# Mutating a minibinder against a GlxA family regulator

The target was an Actinomycetes GlxA family transcriptional regulator with an amidase domain.

Target sequence, possibly a single domain: MATRVARGIVAAPHREGGQAQYVTRPAAPPERGALSVTMDWALRNLDAPLTVADLAAHASVSERTFARIFTAQLGVSPIRWLTAARIGRARELLETTSADVDHIGRACGLGSPANFRHHFRRATGTTPTGYRRTFGAGPAA

Starting binder: MSIKEERKRTREELKEMYEYLKRNPGPYASIFISLIELALEEPPSDAAIIGYGNLLRYIMERAQ

Co-folded model of the target and the binder:
């Protein structure tokens, strides 16, 4: 049974007026390199059928080198990271549109409806339809 | 600051970012929520947690 979460309304007991930042300190300057730039690019292109080879090509390294560097620096495989990002995009579409659930899975690069539902439930603990019922009502305005 | 303290701070920052994003919907918020949840479910090693935090902060700042 999926846990329903009252998102965005869990108010902090204290809130500063004018708070626009969601981090308490600036990010450390990233290494000028393929990884952070490539992953920012990847997030903006999740509707394409990106593979680890595509990420490596963007970063101008071999696929083997990319996977090794990514896992060493981030502690998770590139494919696990991409899948999580794609599920996040699917959640956004479920929250903000009335698009068909199976179409959303394909639009997010998650393949077949069965594959989409598998990854979605593993990541969120609920079905895409259940997720939309809980979090999607109301934003149609 | 010791490496142990920096790792602890990074984990605390991920939780703070997570709670902020839940309160402040917007473009990419659900993507960042999912990326933080990945780290909470299968925590990166102590050696990698700082890198993970740095990547997320970098990308979130650019997403405005």
């Amino acid at each position: 049974m999926a846990t329903r979460v009252a998102r965005g309304i869990v108010a902090a007991p204290h809130r500063e007026g004018g708070q626009a930042q969601y981090v308490t300190r600036p990010a450390a300057p990233p290494e000028r390199g393929a990884l952070s730039v490539t992953m920012d690019w990847a997030l903006r292109n999740l509707d394409a059928p990106l593979t680890v080879a595509d990420l490596a090509a963007h970063a101008s390294v071999s696929e083997r080198t990319f996977a090794r560097i990514f896992t060493a620096q981030l502690g998770v495989s590139p494919i696990r990271w991409l899948t999580a990002a794609r599920i996040g995009r699917a959640r956004e579409l479920l929250e903000t549109t009335s698009a068909d659930v199976d179409h959303i899975g394909r639009a997010c690069g998650l393949g077949s409806p069965a594959n989409f539902r598998h990854h979605f439930r593993r990541a969120t603990g609920t079905t895409p339809t259940g997720y939309r019922r809980t979090f999607g009502a109301g934003p149609a305005a | 600051m010791s490496i142990k303290e920096e790792r602890k701070r990074t984990r605390e920052e991920l939780k703070e970012m997570y709670e902020y994003l839940k309160r402040n919907p917007g473009p990419y918020a659900s993507i960042f929520i999912s990326l933080i949840e990945l780290a909470l479910e299968e925590p990166p090693s102590d050696a990698a947690i700082i890198g993970y935090g740095n990547l997320l902060r970098y990308i979130m700042e650019r997403a405005q």

All structures and binding effects here are a model's predictions, not measurements.

## Y52F

The first mutant removed the hydroxyl from the binder's Tyr52, which rested on the target's Leu74, Val76 and Trp81 from helix 3. It looked like a worse predicted binder than the starting design, which remained the template, the best design so far.

Phe52 kept Leu74 and Trp81 but lost Val76 as the binder shifted. The hydroxyl may have helped seat the ring.

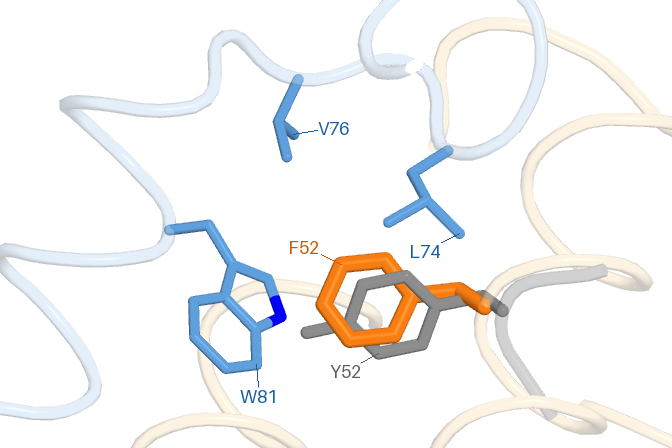
Y52F beside Leu74, Val76 and Trp81, with the old side chain gray, the new one orange and target residues blue. Dashes in these pictures mark polar contacts in a single prediction; the description keeps to bonds found in a majority of the models.

## I59L

Farther along helix 3, Ile59 touched the target's Met39, Asp40, Leu43 and Trp81. The computed outcome of I59L was positive for binding, and this mutant became the template.

Leu59 touched the same four residues in a shifted pose. Moving the side chain's branch outward may suit the helix, but the contacts did not explain the gain.

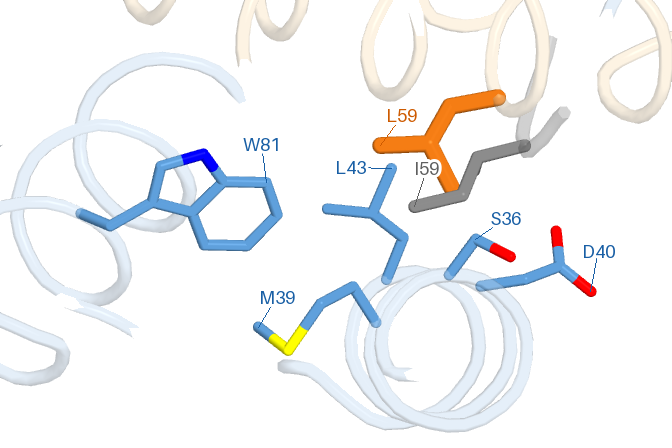
I59L among the target's Ser36, Met39, Asp40, Leu43 and Trp81.

## E6W/L21R/E42D

In helix 1, Glu6 grazed the target's Arg25 and Leu21 had no regular partner, while loop residue Glu42 formed a salt bridge with the target's Arg80. These mutations pushed predicted binding sharply downward.

Trp6 found no lasting contact, and Asp42 kept the bridge. Arg21 bonded with the target's Glu95 and Tyr131 but approached the like charge of Arg91. The binder shifted, and its Tyr52 and Leu59 left the target's Trp81, a loss that perhaps outweighed the new polar contacts.

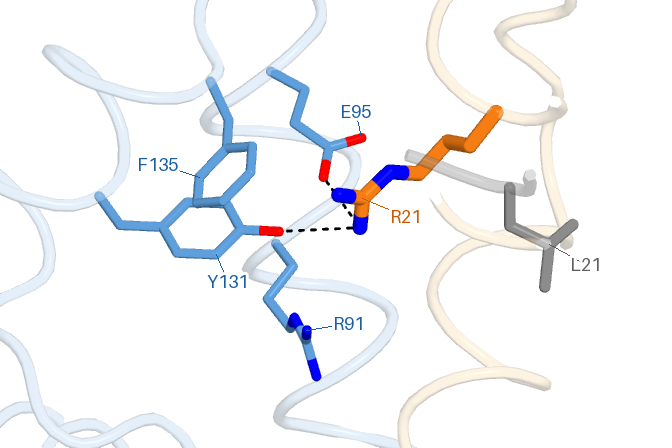
L21R near the target's Arg91, Glu95 and Tyr131, with the old binder overlaid on the new pose.

## R9K/Y20R/L35M

In helix 1, Arg9 had no steady partner and Tyr20 brushed the target's Ala12. Leu35, in helix 2, lay against the target's Trp81, Ala84 and Ala85. In the model, this mutant performed far worse than the template.

Lys9 approached the target's similarly charged Arg25, Arg20 met Tyr22, and Met35 lost both alanines. The binder's Leu55 and Leu59 also left Trp81, suggesting a loosened hydrophobic core, though no single mutation could be blamed.

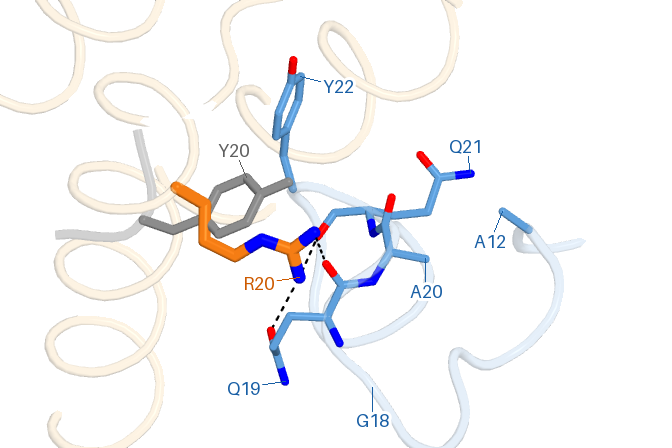
Y20R near the target's Ala12, Gln21 and Tyr22.

## S30V/E37V/E42K

In helix 2, Ser30 hydrogen-bonded to the target's Glu95 and Glu37 paired with its Arg91, while Glu42 paired with Arg80 from the loop. The mutant looked like a far worse predicted binder than the template.

The model could not place it reliably, leaving no contacts to interpret. Removing two acids that faced arginines, and making one of them positive, plausibly spoiled the charge match.

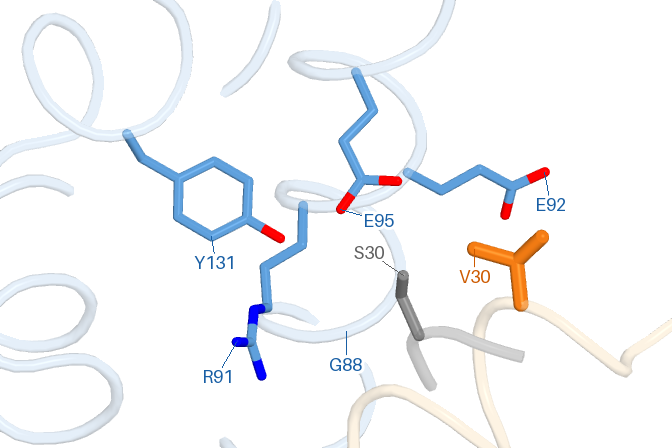
S30V with the target's Arg91, Glu92 and Glu95.

## R23H/L35I/Y58M

Arg23 in helix 1 made no consistent contact, Leu35 sat on the target's Trp81, Ala84 and Ala85, and Tyr58 in helix 3 touched its Ala27 and Ser36. The computed outcome was strongly negative for binding.

His23 stayed unengaged, Ile35 traded Ala84 for Leu43, and Met58 kept only Ser36. Both replacements of Leu35 had now lost Ala84, hinting that leucine's shape mattered, although neither was tested alone.

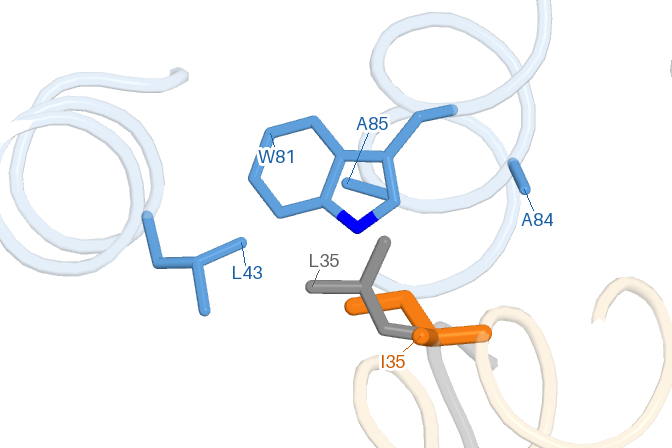
L35I among the target's Leu43, Trp81, Ala84 and Ala85.

## P44M/G51N/A63L

These binder residues only skimmed the target: loop residue Pro44 at Leu74 and, in helix 3, Gly51 at Gln73 and Leu74 and Ala63 at Arg44. The mutations pushed predicted binding upward, and all three joined I59L in the template.

Met44 remained peripheral, Asn51 hydrogen-bonded to the backbone of Gln73, and Leu63 settled against the target's Leu43 and Arg44. Larger side chains probably let helix 3 reach unused surface, and replacing glycine may have steadied it.

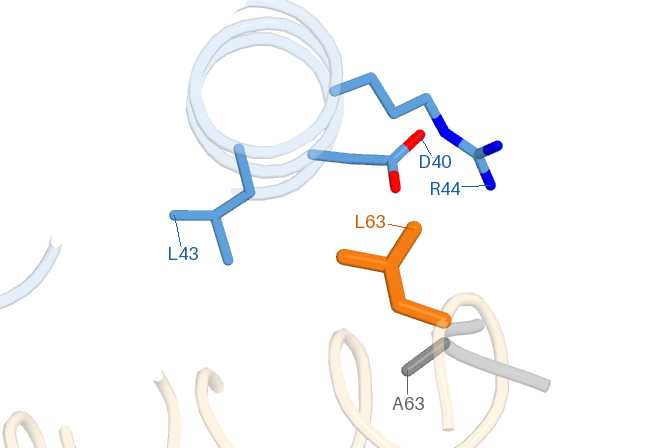
A63L beside the target's Asp40, Leu43 and Arg44.

## I31L/E37D/M44L

Ile31 in helix 2 nestled among the target's Leu43, Leu46, Ala85, Gly88 and Arg89. Glu37 paired with Arg91, and Met44 grazed Leu74 and Gly75. This mutant was predicted to perform worse than the new template.

Asp37 preserved the salt bridge and Leu44 met Gly75, but Leu31 retained only Leu43 and Ala85. Isoleucine's branch near the backbone may fill that pocket better.

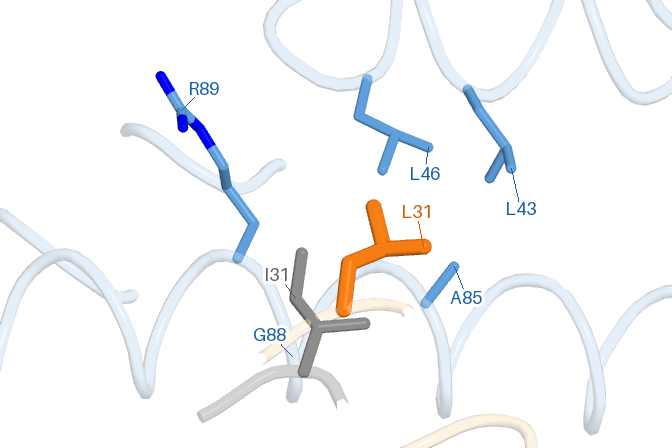
I31L among the target's Leu43, Leu46, Ala85, Gly88 and Arg89.

## R9E/S34T/M60F

Ser34 in helix 2 hydrogen-bonded to the target's Arg91 and Gly88 backbone, while Arg9 and helix 3's Met60 lacked stable contacts. The modelled mutant looked neither better nor worse, so the template stayed.

Glu9 remained free and Phe60 reached the target's Val10. Thr34 kept the Arg91 bond and exchanged the backbone bond for packing against Ala84, Ile87 and Gly88, possibly an even trade.

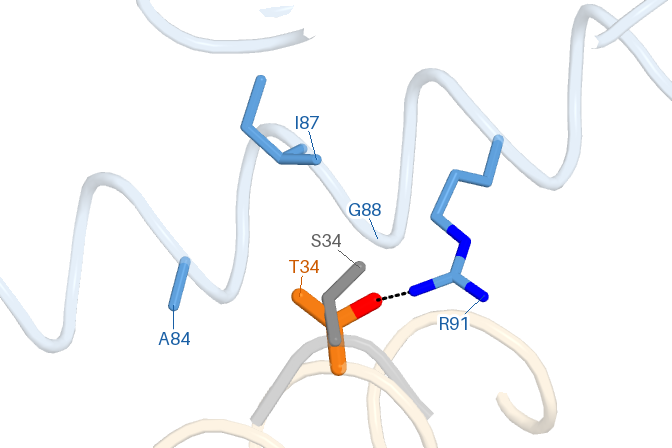
S34T beside the target's Ala84, Ile87, Gly88 and Arg91.

## F32L/L38Y/Y52W

In helix 2, Phe32 touched the target's Leu43, and Leu38 covered its Val76, Arg80, Trp81 and Ala84. Tyr52 lay on Leu74 and Trp81. The computed outcome was flat for binding, leaving the template unchanged.

Leu32 drew back from Leu43, and Tyr38 lost Arg80 and Trp81. Trp52 kept both partners and added a hydrogen bond to the Leu74 backbone, which may have compensated.

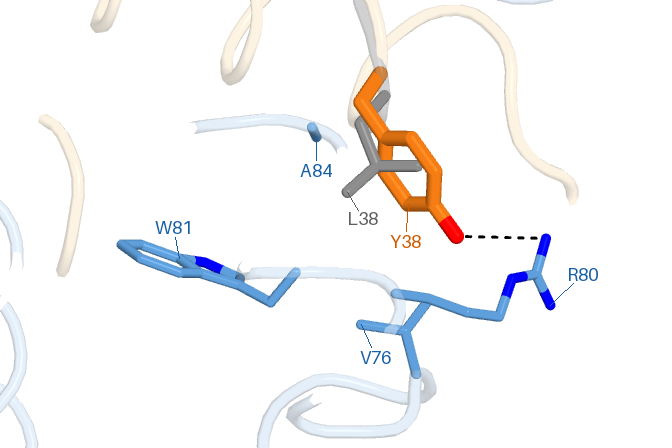
L38Y with the target's Val76, Arg80, Trp81 and Ala84.

## Y28L/F32I/L38F

Tyr28 and Phe32 both leaned on the target's Leu43 from helix 2, and Leu38 occupied the patch around Trp81. These mutations moved expected binding downward.

Phe38 kept leucine's partners, but Leu28 moved to the target's Arg44 and Glu92, and Ile32 disengaged. The binder's Leu59 also lost Met39 and Trp81, so the cost may have been spread across both helices.

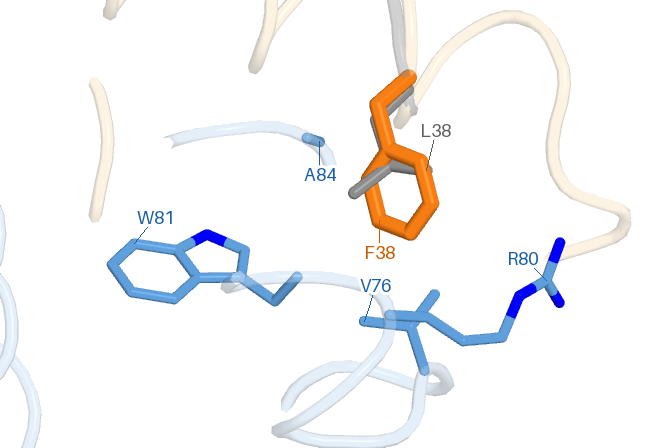
L38F near the target's Val76, Arg80, Trp81 and Ala84, with the old binder overlaid on the new pose.

## Y52R/Y58L/L59I

Along helix 3, Tyr52 contacted the target's Leu74 and Trp81, Tyr58 its Ser36, and Leu59 its Met39, Asp40 and Trp81. In the prediction, this mutant performed far worse than the template.

Leu58 kept Ser36, and Arg52 hydrogen-bonded to the target's backbone at Leu74 and Gly75. However, neither Arg52 nor Ile59 touched Trp81, and polar bonds were probably a poor substitute for covering that ring.

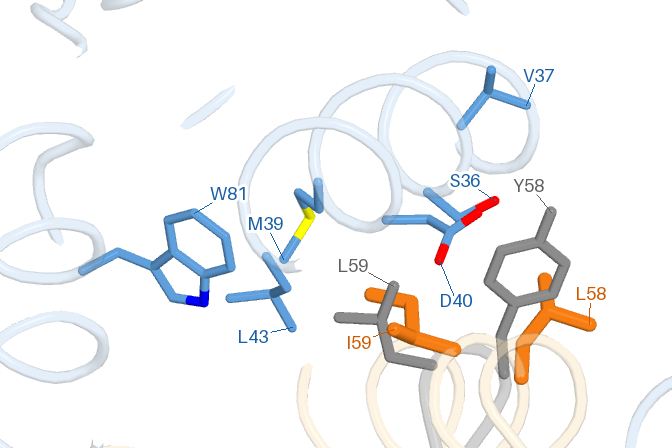
L59I and Y58L near the target's Ser36, Met39, Asp40 and Trp81.

## Y28R/S34I/L63Y

Tyr28 touched the target's Leu43, Ser34 bonded to its Gly88 and Arg91, and Leu63 lay on Leu43 and Arg44. The mutant looked like a much weaker binder in the model.

Arg28 merely brushed the target's Glu92, Tyr63 lost Arg44, and Ile34 packed without either hydrogen bond. The binder's Ile31 also lost much of its pocket, perhaps because extra bulk at position 34 lifted it away.

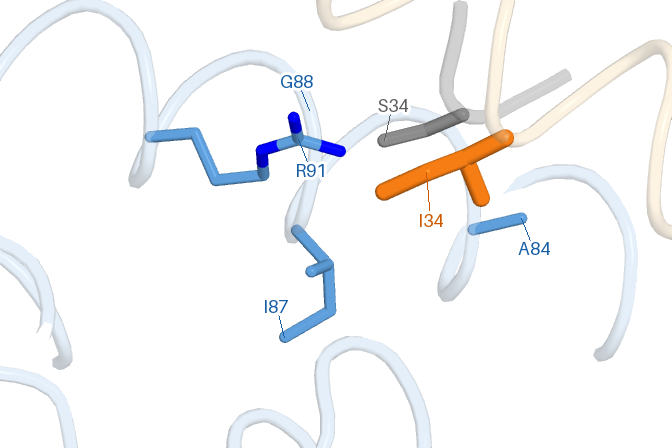
S34I beside the target's Ala84, Ile87, Gly88 and Arg91.

## L38H/Y58F/L59A

Leu38 and Leu59 both touched the target's Trp81 and its surroundings, while Tyr58 met Ser36. The computed effect on binding was negative.

His38 kept only the target's Ala84, and Phe58 and Ala59 scarcely reached the target. Replacing two leucines with a polar ring and a methyl group likely left the hydrophobic patch underfilled.

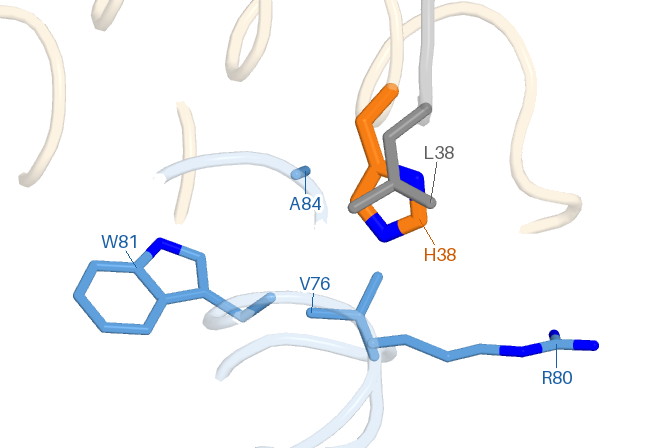
L38H with the target's Val76, Arg80, Trp81 and Ala84.

## F32I/M44I/A47V

Phe32 rested on the target's Leu43, Met44 skimmed its Leu74 and Gly75, and Ala47 in helix 3 grazed Gln73. The mutations left predicted binding about where it was and were not kept.

Ile32 and Val47 made no lasting contact, while Ile44 settled on the target's Gly75 and Val76. Small gains and losses at the rim may have cancelled.

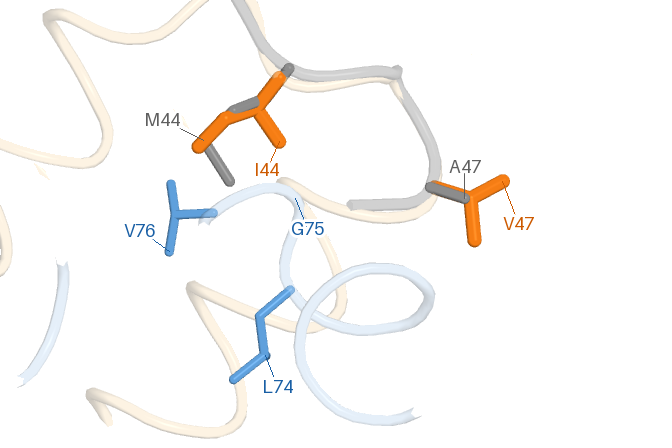
M44I and A47V near the target's Leu74, Gly75 and Val76, with the old binder overlaid on the new pose.

## E37Q/A47Q/R62L

Glu37 paired with the target's Arg91, and Ala47 brushed Gln73. Arg62 in helix 3 formed a salt bridge with the target's Asp40 but sat near its positive Arg44. The mutant was predicted to perform on a par with the template, which stayed.

Gln37 hydrogen-bonded to Arg91, Gln47 had no regular partner, and Leu62 lay against Asp40 with a backbone hydrogen bond to Arg44. Those bonds and reduced repulsion may have offset the two lost bridges.

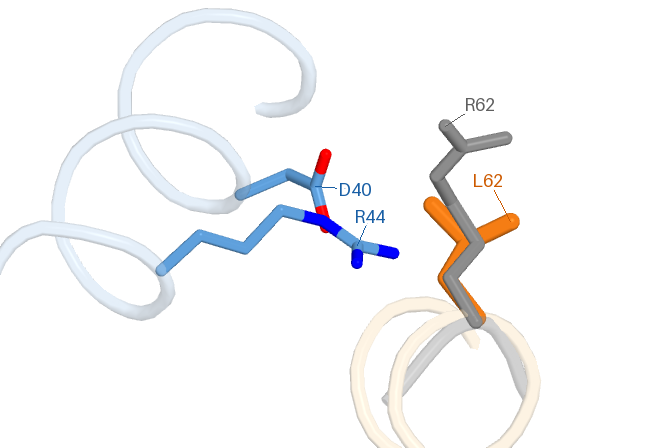
R62L beside the target's Asp40 and Arg44.

## What this target wants from a binder

The best design carried P44M/G51N/I59L/A63L and was predicted to bind far better than the start, with a confidently modelled interface.

Final binder: MSIKEERKRTREELKEMYEYLKRNPGPYASIFISLIELALEEPMSDAAIINYGNLLRYLMERLQ

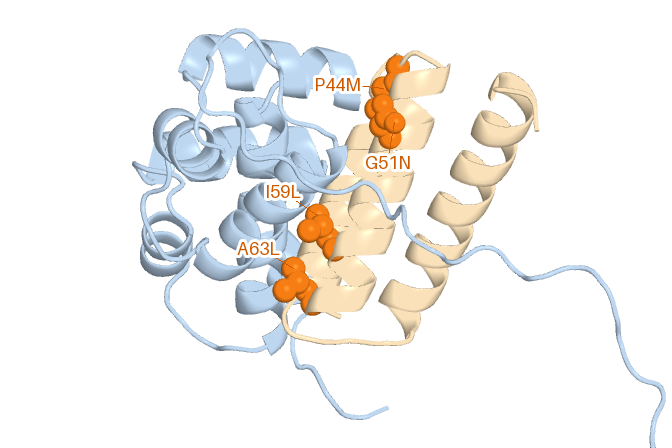
The final complex, with the target pale blue, the binder pale orange and the mutated side chains as orange spheres.

The predictions favored hydrophobic coverage of the target's Trp81, Leu43 and Leu74 by binder helices 2 and 3. Ile31, Leu35, Leu38, Tyr52, Leu55 and Leu59 carried that core. Single mutations supported tyrosine over phenylalanine at 52 and leucine over isoleucine at 59, while the other preferences were inferred from combinations or contacts.

Around the core, the model favored a small hydroxyl side chain at binder position 34, an acid or amide at 37 facing the target's Arg91, and an acid at 42 facing its Arg80. Met44, Asn51 and Leu63 helped as a group, while positions 32, 47 and 62 seemed more forgiving.

The predictions argued against uncovering Trp81 in exchange for polar contacts, reshaping Ile31 or Leu35, putting a bulky hydrophobic residue at 34, and removing both acids opposite the target's arginines.